Substitutions in a minibinder against a bacterial DUF4087 domain-containing protein

Target, the DUF4087 domain-containing protein: MATSRPTAPQPPVQPQSPPQPIAQTSTSFETRCGWFSNPTPGNISLYDADREWIIGVQGGHQVATDWDWPNFAPDQWVVTNVGSYGYGCACMDVRTNPATGTINDIRNVRAQAIAICQQDPALNRWANLFP

Starting binder: RIYFDIDVEIEDGDVEHFSIRGNKDGGPNDLYEFVFRSLDKNEFKKRSKHVLKMSLHQMKRYLKDDPELFEKFKKTVEKILKSL

Modelled complex:
């Protein structure tokens, strides 16, 4: 006996789905290096070879965990505003959220000579902001 | 709502005061602030070029949802940059 409405079984549930994590937050720390910029209170970013990574925005995102400000020598920091706001060259260990361009965790921030960032061709895209 | 404020005071050819701010109604008085006082013309020119470019970068983020106001800010900043 043939029924005119065969039950179309769902294809077998694929035995395992490939994990499709949304890259909202990195699960491990990674090292990123570039221009560490704090031009005004509460506004802090790292500009690396990939993009601007937001560490803090006044009235918005801020890294929730405590982290230590790097110990910049006077020749490692360019003052650009009242007080000691400015920028320098640094490496740090971070967790990111690439979907938002934010840094969510920071450790081991290490100051570097300005010339390291100035001479890094991967950072040429930022030369207008950090000559 | 977000707005901006740029002030320049000149005395005898020197820049006595320069500031550029982004502000938000009802919240903290400023989202960012750059301020210089009593700079000679050459030092002012160097610092203000960086500050104006950084302010454009920051205000693009704050005014993401108000492109008309951002264009006004950008035109104002570009006019100042040309005069430096």
């Amino acid at each position: 006996m043939a029924t005119s409405r065969p039950t179309a079984p769902q294809p077998p549930v694929q035995p395992q789905s490939p994990p499709q994590p949304i890259a909202q937050t990195s699960t491990s720390f990674e090292t990123r290096c570039g221009w560490f910029s704090n031009p005004t209170p509460g506004n802090i970013s790292l500009y690396d070879a990939d993009r601007e990574w937001i560490i803090g925005v006044q009235g918005g995102h801020q890294v929730a965990t405590d982290w230590d400000w790097p110990n910049f020598a006077p020749d490692q920091w360019v003052v650009t505003n009242v007080g000691s706001y400015g920028y320098g060259c640094a490496c740090m260990d971070v967790r990111t959220n690439p979907a938002t361009g934010t840094i969510n965790d920071i450790r081991n921030v290490r100051a570097q000579a300005i010339a390291i960032c100035q001479q890094d061709p991967a950072l040429n895209r930022w030369a207008n902001l950090f000559p | 709502r977000i707005y901006f404020d740029i002030d320049v005071e000149i005395e005898d050819g020197d820049v006595e005061h320069f500031s550029i701010r982004g502000n938000k109604d009802g919240g903290p008085n400023d989202l960012y602030e750059f301020v210089f006082r009593s700079l000679d013309k050459n030092e002012f020119k160097k610092r203000s070029k960086h500050v104006l470019k950084m302010s454009l970068h920051q205000m693009k983020r704050y005014l993401k949802d108000d492109p008309e106001l951002f264009e006004k800010f950008k035109k104002t900043v570009e006019k100042i940059l040309k005069s430096l």

All structures and binding outcomes described here were predicted computationally rather than measured.

The first variant was Lys53Arg+Tyr62Trp, both in the binder's first helix. Lys53 had hydrogen-bonded to target Asn128, while Tyr62 lay against target Val57 and bonded to target Asn43 and the backbone of target Gln58. The predicted effect was negative. Arginine stayed against Asn128 without the bond, and tryptophan made no lasting contact, so lost polar interactions were the likely cost.

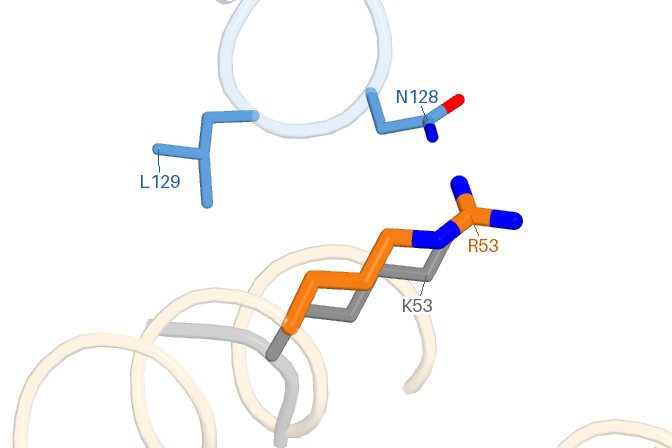
Lys53Arg beside target Asn128 and Leu129, with the old side chain gray, the new one orange and target residues blue. Each close-up shows one of several predicted models, with close polar atoms joined by dashes; the text goes by what most predictions agree on, which may be fewer bonds.

Val35Ile+Arg47Leu changed a third-strand valine, whose backbone bonded to target Asn81, and a helix arginine that grazed target Val79 and Asn81. The predicted effect was neutral, and the starting design remained the parent. Ile35 added packing and a backbone bond with target Val82, and Leu47 rested on target Thr80, but these extra contacts brought no evident benefit.

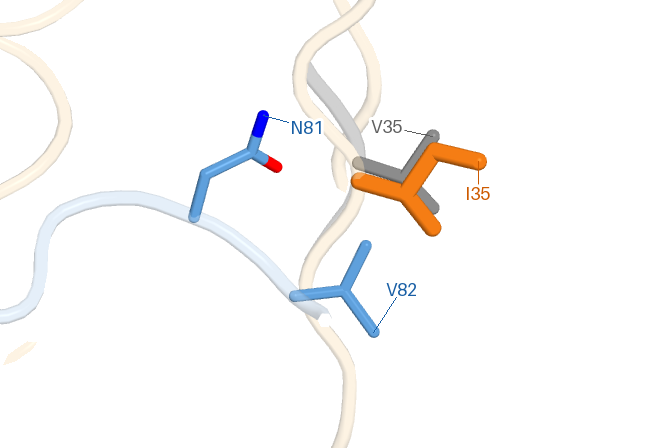
Val35Ile with target Asn81 and Val82.

Val35Ala+Phe36Gln altered the same valine and its neighbor, whose ring lay on target Thr80 and Asn81. Here the prediction was negative. The binder shifted, neither new residue held a contact, and binder Leu31 and Glu33 lost their backbone bonds to the target. Removing two adjacent hydrophobic side chains may have unsettled the strand.

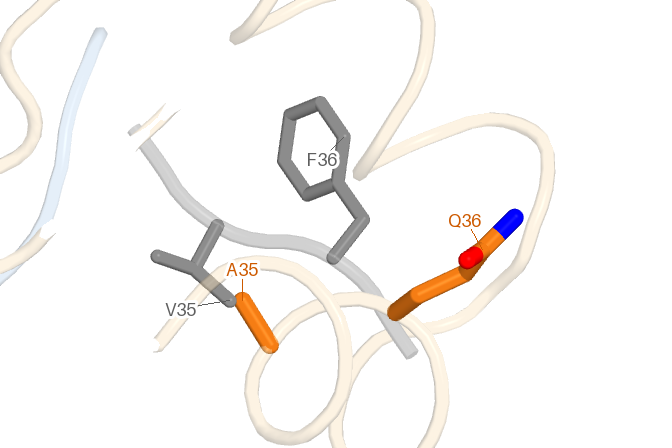
Val35Ala+Phe36Gln, with the old binder superimposed on the new pose.

In Leu31Ala+Arg61Trp, the leucine had bonded through its backbone to target Asn43, and the arginine had formed a salt bridge with target Glu52 while touching target Val57. The predicted effect was strongly negative. The binder could no longer be placed reliably, leaving no new contacts to interpret. Tryptophan cannot replace the charge pair, a plausible cause, though shortening Leu31 may also have mattered.

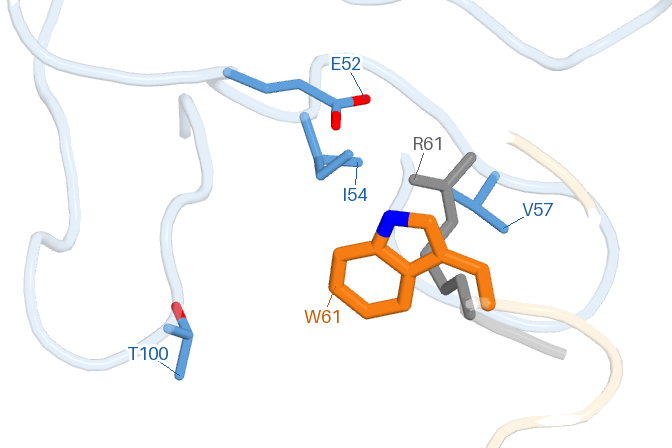
Arg61Trp with target Glu52, Ile54, Val57 and Thr100.

Gln58Ser+Tyr62Leu replaced the binder glutamine that bonded to target Thr40 and the tyrosine that reached target Asn43, Val57 and Gln58. This had a negative predicted effect. Neither replacement kept a steady contact, and binder Arg61 came off Val57. The shorter side chains probably could not reach this largely polar loop surface.

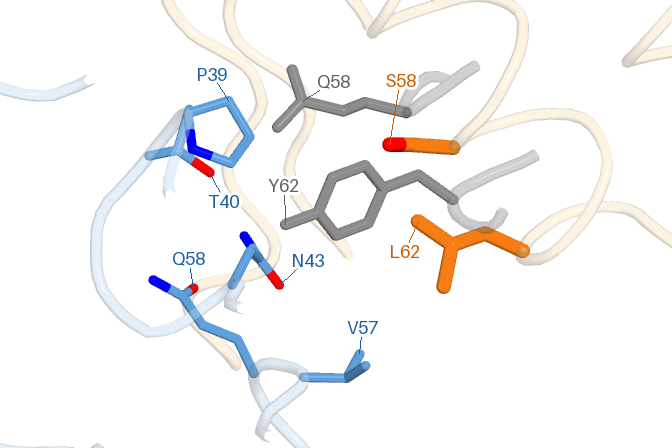
Gln58Ser+Tyr62Leu with target Pro39, Thr40, Asn43, Val57 and Gln58.

Asp30Asn+Val51Gln involved a loop aspartate that brushed target Gln58 and a helix valine that brushed target Thr80. The predicted effect was positive, and this variant became the parent. Asn30 remained peripheral, but Gln51 hydrogen-bonded to Thr80 and the backbone of target Pro39, and packed against Thr80 and target Asn81. Its longer, polar side chain bridged two target loops, which seems the likelier source of the gain, although neither substitution was tested alone.

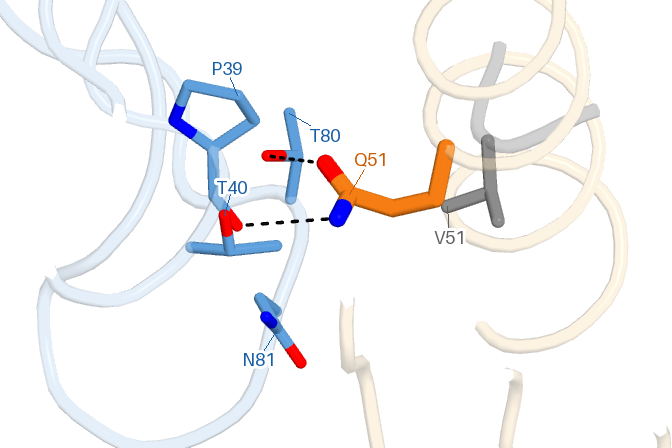
Val51Gln with target Pro39, Thr40, Thr80 and Asn81.

Next came Gln58Asn+Tyr62Met. In the new parent, binder Gln58 only skimmed target Pro39, Thr40 and Asn43, while Tyr62 still bonded to target Asn43 and Gln58. The prediction was essentially unchanged, and the parent was kept. Neither new residue engaged the target steadily, suggesting that the tyrosine's bonds were dispensable in this background.

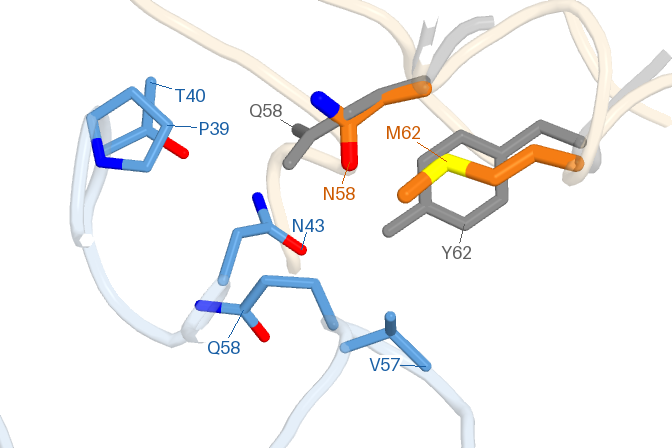
Gln58Asn+Tyr62Met with target Pro39, Thr40, Asn43, Val57 and Gln58.

Val35Ala+Lys53Gln shortened the valine whose backbone bonded to target Asn81 and replaced the lysine lying against target Asn128. With a neutral predicted effect, it was not carried forward. Ala35 kept its bond and added a backbone bond to target Val82, whereas Gln53 made only glancing contact and binder Phe36 left target Thr80 and Asn81. Gains and losses may have cancelled.

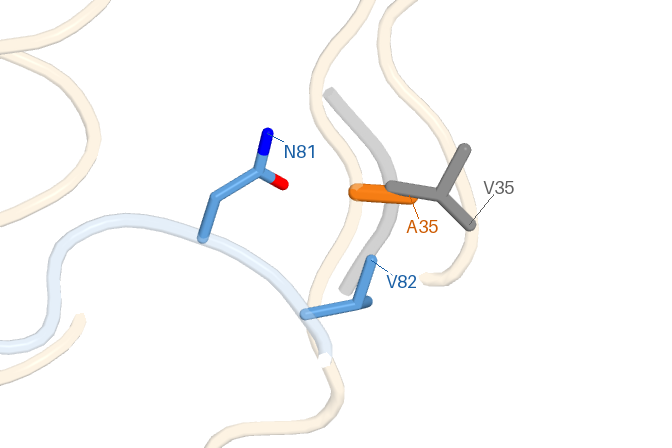
Val35Ala with target Asn81 and Val82.

Val35Ala+Lys46Arg paired the same strand substitution with one at a helix lysine that had no stable target contact. The predicted effect was positive, and both substitutions entered the parent. Ala35 again bonded to target Asn81 and Val82, and Arg46 reached the backbone of target Val79. Further bonds formed from the binder's Glu33 backbone, Gln51 and Gln58 to the target's Thr40, Thr80 backbone and Asn43, respectively. Arginine is well suited to donating bonds to exposed carbonyls, and comparison with the previous variant points to Arg46, the retained Lys53, or both.

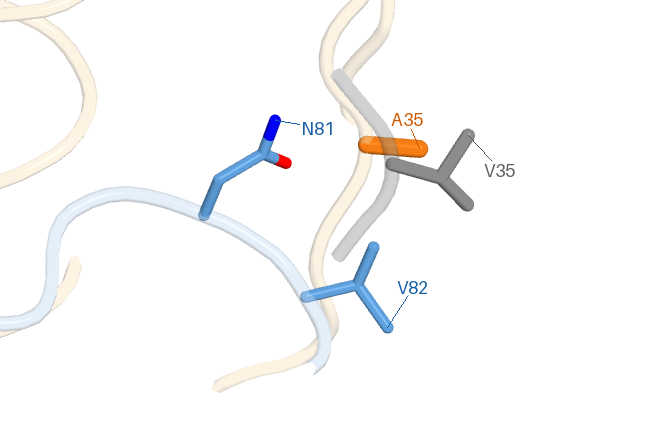
Val35Ala beside target Asn81 and Val82.

Arg1Met+Asn30Glu changed two binder loop residues, the first without a lasting contact and the second just grazing target Gln58. The prediction came out negative. Both stayed peripheral, yet the bonds from binder Glu33 to target Thr40 and from binder Gln58 to target Asn43 disappeared. Contacts at the substituted sites did not explain the result.

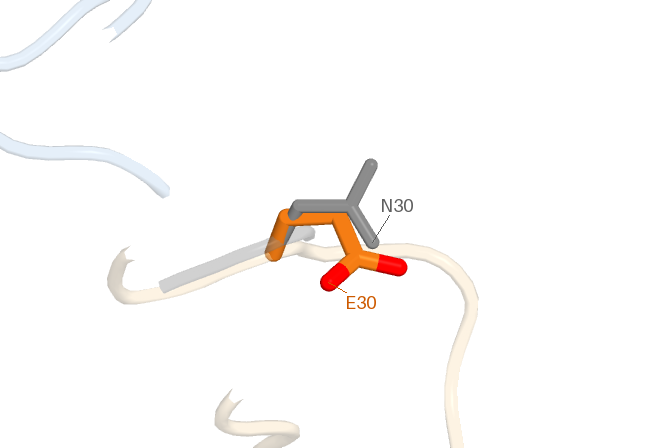
Asn30Glu on the binder.

Leu31Val+Glu33Arg replaced strand residues whose backbones bonded to target Asn43 and to target Thr40 and Asn81, respectively. Its predicted effect was negative. Both positions retreated to marginal contact, and binder Gln51, Gln58 and Tyr62 each lost a bond. The side chains probably influenced how the strand sat, even though its backbone did the bonding.

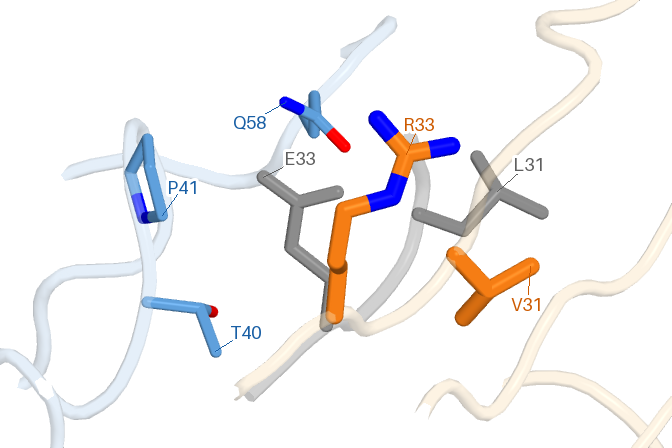
Leu31Val+Glu33Arg with target Thr40, Pro41 and Gln58.

Glu33Arg+Arg47Phe combined that glutamate substitution with replacement of an arginine that now lay on target Thr80 and bonded to the backbone of target Asn81. A large negative effect was predicted. Phe47 packed against target Val79, Thr80 and Asn81 but could not supply the hydrogen bond, and binder positions 31, 33 and 35 all lost backbone bonds. Aromatic packing was apparently a poor exchange for this polar network.

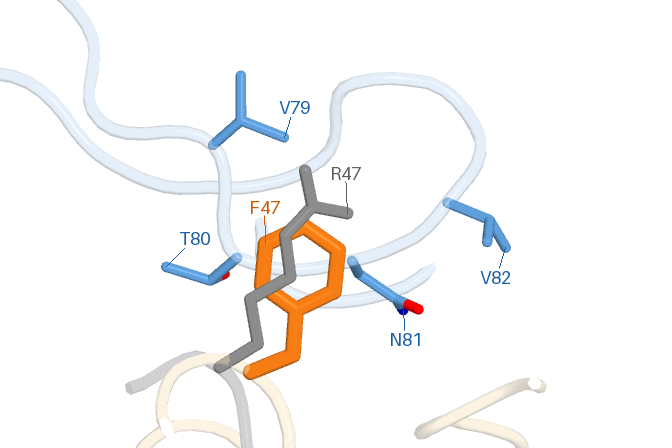
Arg47Phe with target Val79, Thr80, Asn81 and Val82.

In Asn30Glu+Gln58Leu, the asparagine had lightly touched target Gln58, and the binder glutamine had bonded to target Asn43. The predicted effect was neutral, leaving the parent in place. Leu58 packed against Asn43, and binder His57 and Tyr62 gained contact with target Glu52 and Val57, respectively. This packing may have offset the lost hydrogen bonds, including that from binder Glu33 to target Thr40.

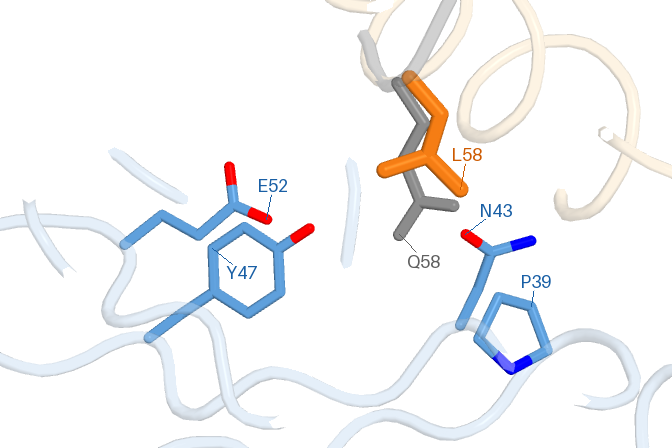
Gln58Leu with target Pro39, Asn43, Tyr47 and Glu52.

Asn30Glu+Glu33Arg altered the same peripheral asparagine and the glutamate whose backbone held target Thr40 and Asn81. For this pair the predicted effect was negative. Arg33 scarcely reached either residue, and binder Leu31 lost its bond to target Asn43, again suggesting a loosened strand.

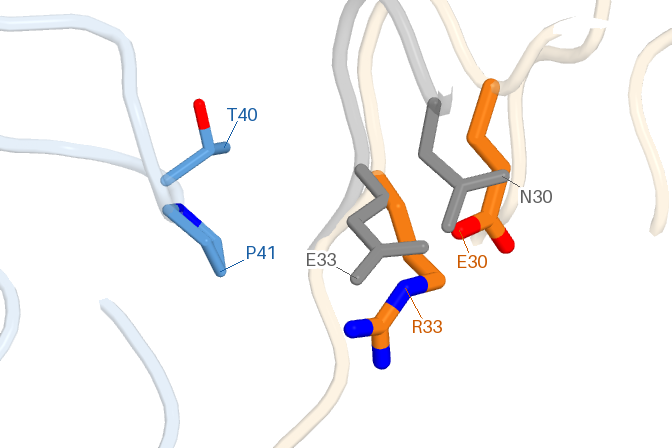
Asn30Glu+Glu33Arg with target Thr40 and Pro41.

Glu33Arg+Gln58Leu replaced that glutamate together with the glutamine bonded to target Asn43. The prediction hardly moved, and the parent stayed. This time Arg33 kept both backbone bonds, while Leu58 rested on Asn43, so arginine at 33 did not always dislodge the strand. Leu58 appeared in both neutral variants of this parent and may have compensated for its partners, but it was never tried alone.

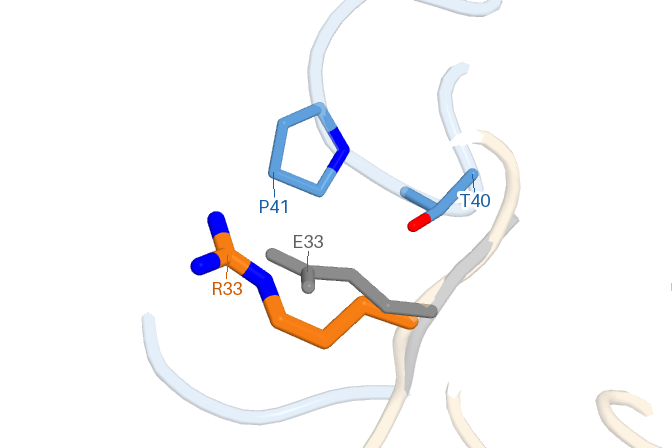
Glu33Arg with target Thr40 and Pro41.

Ala35Arg+His50Val changed the alanine bonded to target Asn81 and Val82, and a histidine that nestled among target Thr80, Tyr87 and Phe130 while bonding to the backbone of target Leu129. The predicted effect was negative. Arg35 preserved both backbone bonds, but Val50 touched only target Thr80 and Pro131. Losing the histidine's aromatic contacts and hydrogen bond is the more likely explanation, though a cost from Arg35 cannot be excluded.

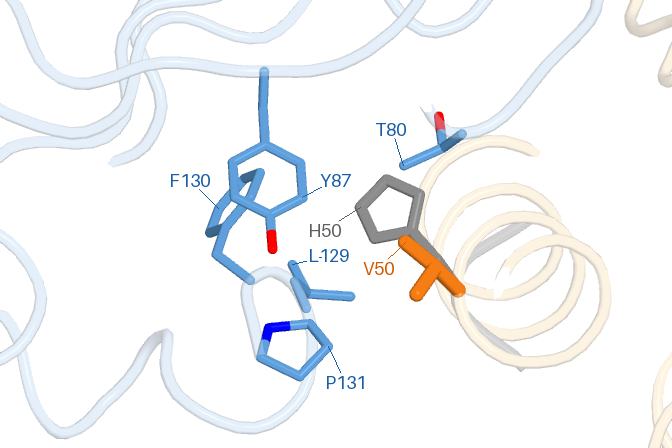
His50Val with target Thr80, Tyr87, Leu129, Phe130 and Pro131.

The best design overall carried Asp30Asn+Val35Ala+Lys46Arg+Val51Gln. Its predicted effect relative to the start was strongly positive, and its interface was modelled with confidence.

Its sequence was: RIYFDIDVEIEDGDVEHFSIRGNKDGGPNNLYEFAFRSLDKNEFKRRSKHQLKMSLHQMKRYLKDDPELFEKFKKTVEKILKSL

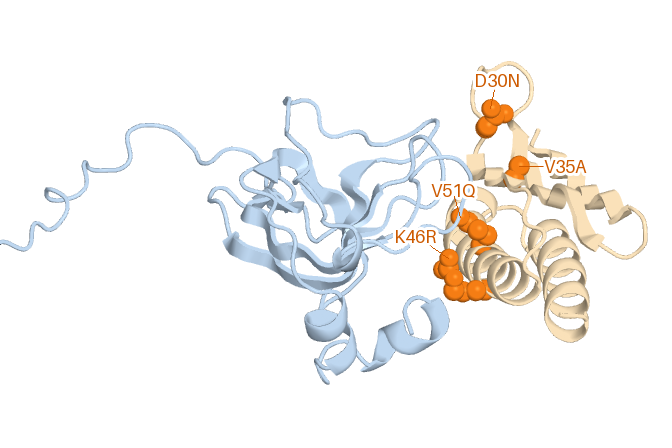
The whole final complex, with the target pale blue, the binder pale orange and side chains that differ from the start as orange spheres.

Taken together, the predictions favor a binder strand whose backbone at positions 31, 33 and 35 bonds to target Asn43, Thr40, Asn81 and Val82. Leu31 and Glu33 suited that arrangement, and a small alanine sufficed at 35. Along the helix they favor long hydrogen-bond donors: Arg46 and Arg47 for the backbone of target Val79 and Asn81, and Gln51 between target Pro39 and Thr80. They also favor keeping His50 against target Tyr87 and Phe130, and a positively charged Arg61 opposite target Glu52. Binder Lys53 bonded to target Asn128 in the best design, and binder Met54 and His57, which were never varied, covered target Tyr47 and Leu129.

Binder positions 58 and 62 were more forgiving in the later parents. With the caution that every substitution came in a pair, the predictions argue against aromatic replacements for binder Arg47 or Arg61, a small aliphatic residue at 50, shortening Leu31, and combinations that pull the strand from its backbone partners, as most of those containing Glu33Arg did.